Nanobody design against a phosphopantetheine-binding protein

The starting design is a nanobody (VHH) modelled against a phosphopantetheine-binding protein from Pseudomonadota, where it sits across a helical stretch and the adjoining loop. Structures and outcomes here are all computed, so each verdict reflects a prediction and no affinity has been measured.

Target sequence, possibly a single domain: METLELLQEFIKRRVPNPPENVTLESKLEEVGVDSLTLLDLMFDMEDKFGVRMPDDLPRPETVGELIEIFEKLKPADAAIPNE

Starting nanobody: QVQLQESGGGLVQAGGSLTLSCAVSGLLFIFFAMGWFRQAPGKEREFVAAIDARGRGTYYTDSVKGRFTISRDNAKNTVFLQMNSLKPEDTAVYYCAAQRVRRDDVGLGPEEFKYWGQGTQVTVSS

Here is the predicted structure of the unmutated complex.
């Protein structure tokens, strides 16, 4: 499952009135992802990927920034970073 | 460059109130449970209060229950300790501390907290 599709599914599950069009440029606050929802999403990703996020991650503000964090944490994607 | 910076300490008469603040930088604050500890001269550092990452679960040592309230502001990366009905026994250096959590789990011993502030003095005169 693509990371964006996974995130869209999580947003639909946790946000009562999710916007129909969630894109990489969407701001997390505009799609209904507050700090508690973000915390839940990040814990769910840690569990799904079997990883631990660094203590000093910058707080993401957009869907694209959140996906970048998740892509760096995915075991397969972590082996081929551009950074 | 993790930094926990306490403020709001001072001298207050018994029965008075103080609010301590702790500004946190260099961490993704929402991942951390926050705690307050205190240390009086010649004593071990002791747990005072903790708040989970969600801000829902709060924990207090028995001697401060009903008088102290811990809270957090995730937009400002700040944790607070409202101290009411202060007693001379509350005199101590108060430390802010951060614990990386994996869910809603919070350990209350000082060994559970990885990051610490430098402390702020609270003195309660009788």
């Amino acid at each position: 499952m693509e990371t964006l599709e996974l995130l869209q599914e999580f947003i639909k599950r946790r946000v009562p009135n999710p916007p129909e069009n969630v894109t990489l440029e969407s701001k997390l606050e505009e799609v209904g992802v507050d700090s508690l929802t973000l915390l839940d999403l990040m814990f769910d990703m840690e569990d799904k990927f079997g990883v631990r996020m660094p203590d000093d991650l910058p707080r993401p503000e957009t869907v694209g920034e959140l996906i970048e964090i998740f892509e760096k944490l995915k075991p397969a994607d972590a082996a081929i970073p551009n950074e | 460059q993790v930094q926990l910076q306490e403020s709001g300490g001072g001298l207050v008469q018994a029965g008075g109130s103080l609010t301590l603040s702790c500004a946190v930088s260099g961490l993704l604050f929402i991942f951390f449970a926050m705690g307050w500890f205190r240390q009086a001269p010649g004593k071990e550092r002791e747990f005072v209060a903790a708040i989970d990452a969600r801000g829902r679960g709060t924990y207090y040592t028995d001697s401060v229950k009903g008088r102290f309230t811990i809270s957090r502001d995730n937009a400002k990366n700040t944790v607070f300790l409202q101290m009411n009905s202060l007693k001379p026994e509350d005199t101590a250096v108060y430390y802010c501390a951060a614990q990386r959590v994996r869910r809603d789990d919070v350990g209350l011993g000082p060994e559970e907290f990885k990051y610490w502030g430098q402390g702020t003095q609270v003195t309660v005169s009788s």

Numbering is sequential along each chain, with no antibody scheme applied. Binder CDR1 lays L28, I30 and F31 over a hydrophobic patch formed by target L38, L39, M42, F43, M53 and L57. Around it, binder R54, R100, R102 and R103 form salt bridges with target D40, D44, E46, D47 and D55. That last aspartate also meets binder L27, F32, K114, Y115 and the backbone of L28.

1. R56D reverses the charge of a CDR2 residue that has no lasting contact with the target. The variant scores level with the starting design, which is kept. The aspartate makes no regular contact either, so charge probably matters little here.

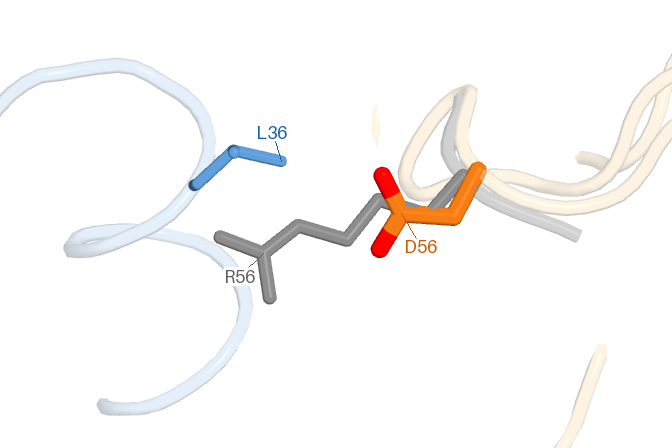
R56D near target L36, with the old side chain in gray, the new one in orange and target residues in blue. Throughout, dashed lines are the polar contacts of just the one model drawn; only those that persist from model to model count as bonds in the text.

2. R103K changes a CDR3 arginine that lies against target F43 and forms salt bridges with D44 and D47. The mutation is predicted to be neutral and is not retained. Lysine only grazes F43 and loses the bridges, suggesting that they are dispensable while a positive charge remains nearby.

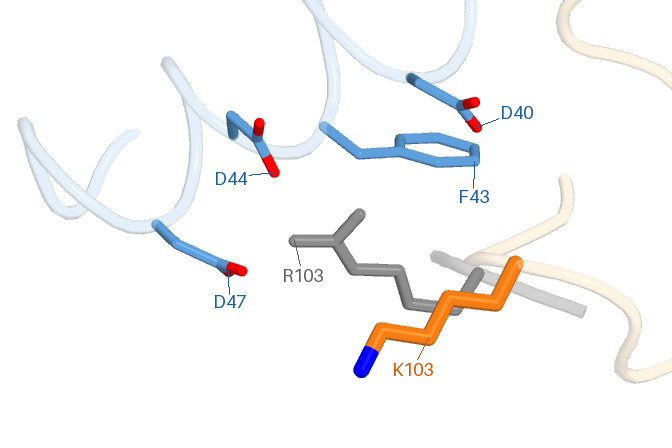
R103K with target D40, F43, D44 and D47.

3. R102T replaces a CDR3 arginine that pairs with target D47 but also presses against the like-charged target R52. The variant scores about the same, so arginine stays. Threonine merely brushes target F43, and binder F31 loses its contact with that ring. Giving up an attraction and a repulsion together may roughly cancel out.

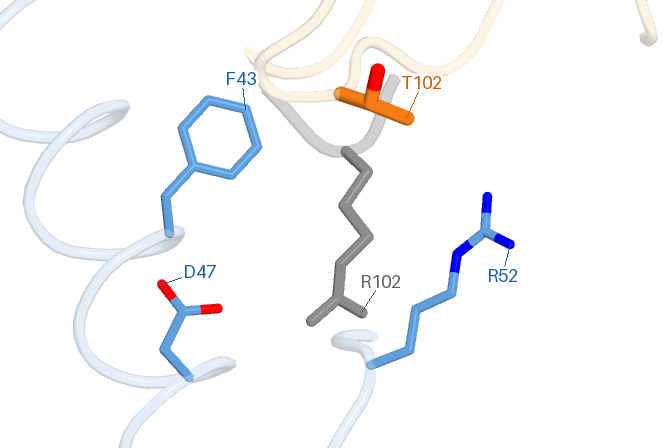
R102T with target F43, D47 and R52.

4. R102Y puts an aromatic ring in the same spot by target D47 and R52. This too is predicted to be neutral and is set aside. Tyrosine rests against F43 and D47 and hydrogen-bonds to D47, while binder R103 comes near the like-charged target R14. The new contacts apparently offer no net advantage.

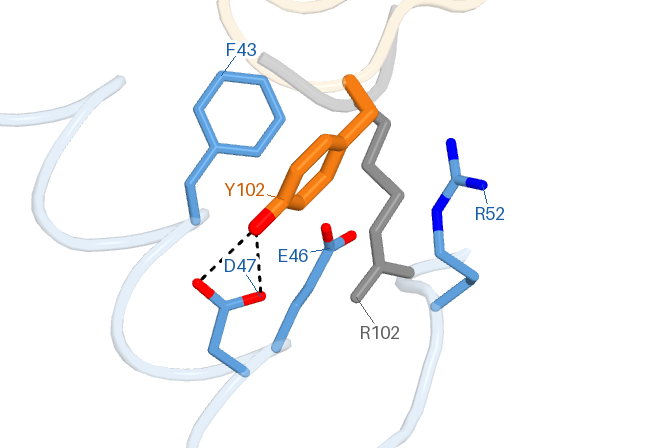
R102Y with target F43, E46, D47 and R52.

5. V101A shortens a CDR3 side chain that only skims target F43. The variant scores above the starting design and becomes the best design so far. Alanine lightly touches target L39 and F43, while binder I30 loses contact with L39 and binder F31 with F43. These contacts do not explain the gain, though a smaller residue may let the loop settle more easily.

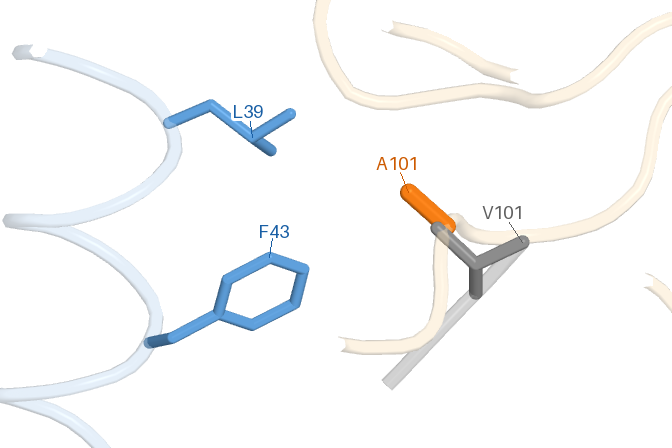
V101A with target L39 and F43.

6. F31N, made on the V101A design, puts a small polar residue in place of the CDR1 ring covering target L39, M42 and M53. The prediction is essentially unchanged, and the mutation is dropped. Asparagine makes only glancing contact with L39 and M42, and binder R54 comes away from L39. The ring seems less essential than its contacts suggest.

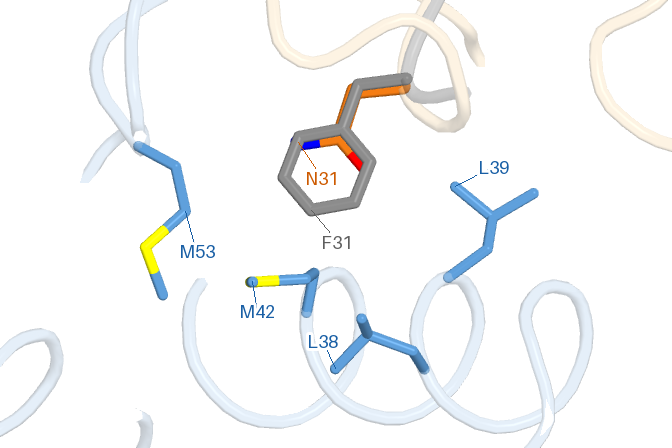
F31N with target L38, L39, M42 and M53.

7. F31E brings a negative charge to the same position over target L39, M42 and M53. It is predicted to be deleterious and is discarded. Glutamate keeps only M42, which binder L28 now touches too. Since uncharged asparagine is tolerated, the likely problem is placing a carboxylate on a hydrophobic patch bordered by acids.

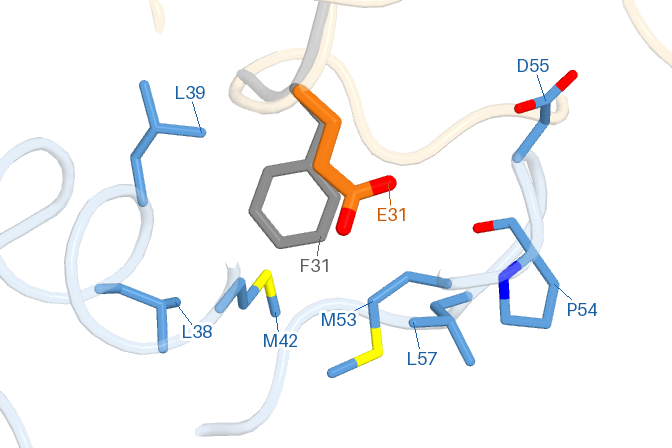
F31E with nearby target residues, including L39, M42, M53 and D55.

8. F31M swaps the ring on target L39, M42 and M53 for a flexible hydrophobic chain. The variant scores above the best design so far, and F31M is carried forward with V101A. Methionine lies against L39 and M42. It gains no new partner, so the benefit may come from fitting the patch more comfortably than a rigid ring.

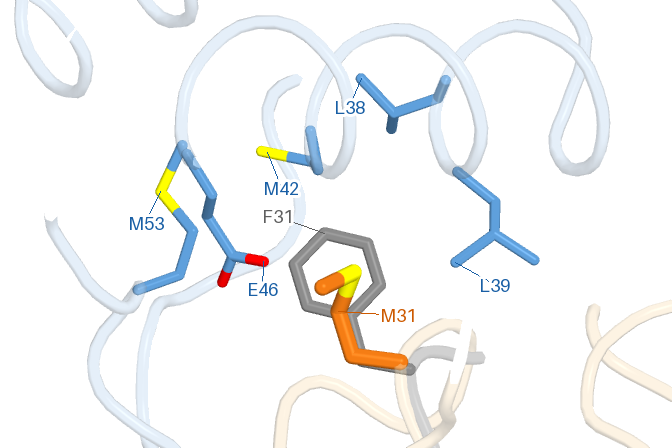
F31M with target L38, L39, M42, E46 and M53.

9. Y115D replaces a CDR3 tyrosine that both leans on target D55 and hydrogen-bonds to it. The variant scores below the V101A/F31M design, so tyrosine stays. The aspartate has no stable target contact, and binder L27 and K114 also lose D55, although framework N74 gains a hydrogen bond to target S35. Exchanging a donor for a like charge probably unsettles the cluster around D55.

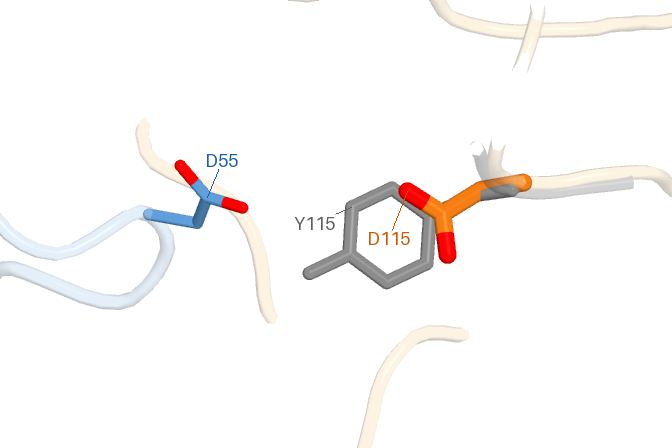
Y115D with target D55.

10. L28F enlarges a CDR1 residue whose side chain meets target L57 and R59 and whose backbone hydrogen-bonds to that of D55. The predicted effect is neutral, and leucine is retained. Phenylalanine preserves these interactions and reaches target L38, M42 and P60 as well. The site evidently has room, but leucine may already supply the hydrophobic contact that matters.

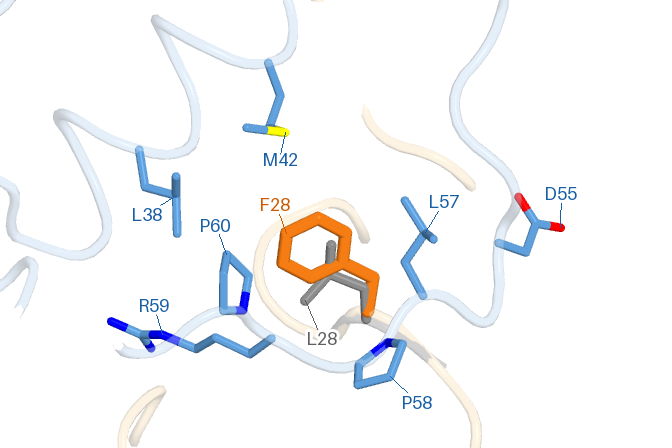
L28F with nearby target residues, including L38, M42, L57, R59 and P60.

11. L28N makes that same residue, beside target D55, L57 and R59, polar. This variant scores below the best design so far and is not kept. The backbone bond to D55 survives and a hydrogen bond to the L57 backbone appears, but the close packing with L57 and R59 is gone. With leucine and phenylalanine both accepted, the position appears to need a hydrophobic side chain.

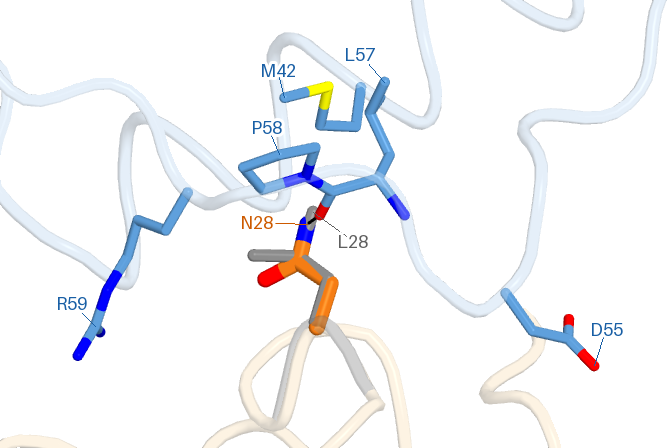
L28N with target M42, D55, L57, P58 and R59.

12. A53P places proline at a CDR2 position that just reaches target L39. The variant scores on a par with the best design so far, so alanine remains. Proline sits more firmly on L39, binder M31 shifts from L39 to target F43 and M53, and binder R100 loses its salt bridge to D55. The gains and losses may offset each other.

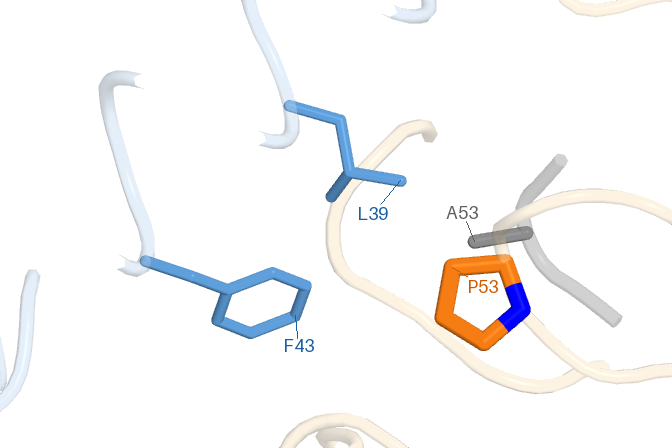
A53P with target L39 and F43.

13. R102S returns to binder R102, which in the V101A/F31M design only brushes target F43. Serine is predicted to be neutral and is not adopted. It makes the same faint contact, consistent with the arginine side chain contributing little.

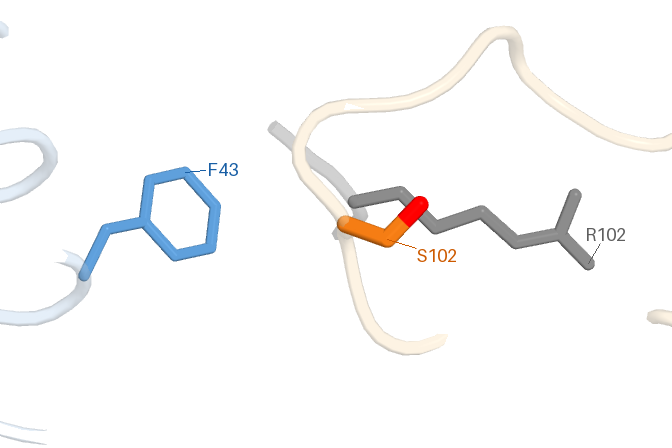
R102S with target F43.

14. F32Y adds a hydroxyl to the CDR1 ring resting against target D55. The mutation is predicted to be deleterious, and phenylalanine stays. Tyrosine hydrogen-bonds to D55 but no longer lies snugly against it. Because binder K114 and Y115 already engage that aspartate, another donor may not repay the lost packing.

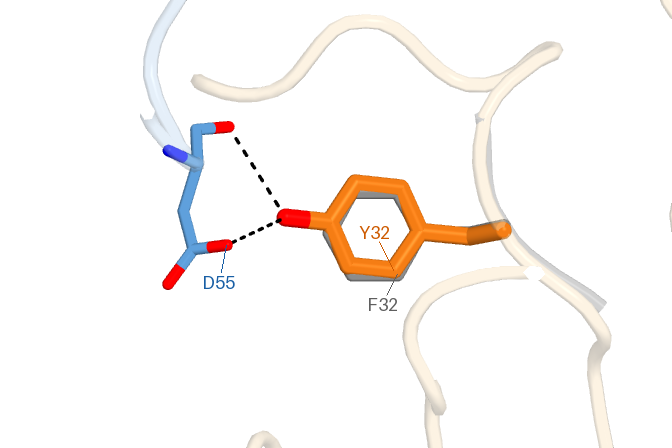
F32Y with target D55.

15. G57S adds a small side chain at a CDR2 position with no persistent target contact. The variant scores much the same and is left behind. Serine does not engage the target either, which probably accounts for the lack of effect.

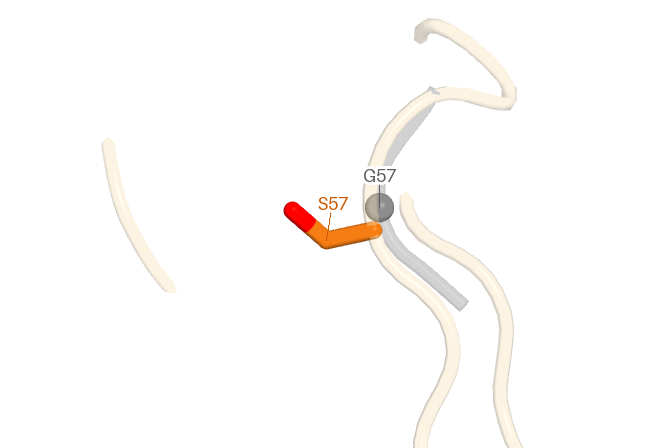
G57S, with no target residue close enough to be drawn.

16. R102G removes the side chain that grazes target F43. The variant scores above the best design so far, and the mutation is kept. Glycine still only skims F43, but binder M31 moves from target L39 to F43 and M53, and binder N74 gains a backbone hydrogen bond with target R59. Binder R54 loses target L36, and R100 loses its bridge to D55. As threonine, tyrosine and serine were each neutral when tried, the gain may come from glycine's backbone freedom more than from removing arginine.

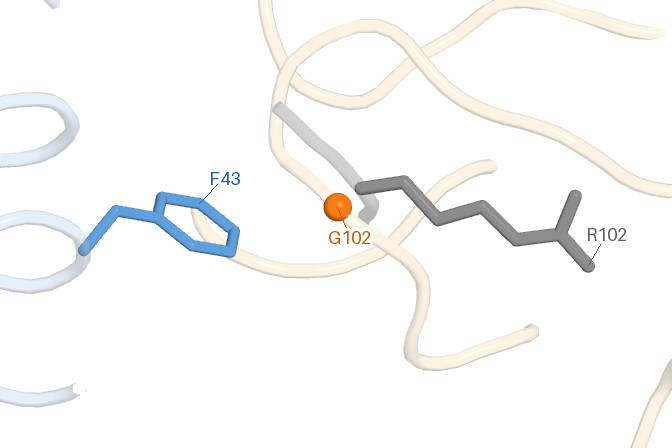
R102G with target F43.

The best design overall is F31M/V101A/R102G. It scores far above the start, though its predicted interface is only moderately confident.

Final nanobody: QVQLQESGGGLVQAGGSLTLSCAVSGLLFIMFAMGWFRQAPGKEREFVAAIDARGRGTYYTDSVKGRFTISRDNAKNTVFLQMNSLKPEDTAVYYCAAQRAGRDDVGLGPEEFKYWGQGTQVTVSS

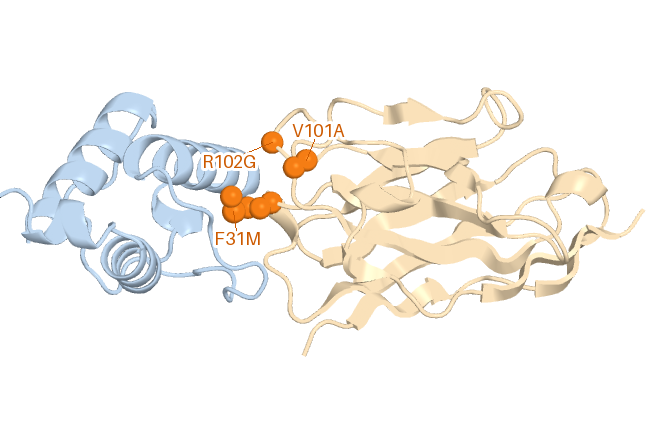
The final complex, with the target in pale blue, the binder in pale orange and side chains that differ from the start as orange spheres.

The predictions favor a binder that covers this target's hydrophobic patch and meets the surrounding acids with basic residues. In CDR1, that means leucine or phenylalanine at 28 against target L57 and R59, and methionine at 31 against M42, F43 and M53, with I30 (never varied) covering L38 and L39. Target D55 is best served by keeping binder F32 and Y115, alongside L27, K114 and the backbone bond from L28.

Binder R54, R100 and R103 supply salt bridges along the acidic helix, although lysine does as well at 103 and the other two are untested. Between the CDR3 arginines, the models prefer the small residues A101 and G102, while the changes tried at binder 53, 56 and 57 make little difference. They disfavor acidic residues at 31 and 115, and trading hydrophobic packing for a hydrogen bond at 28 or 32.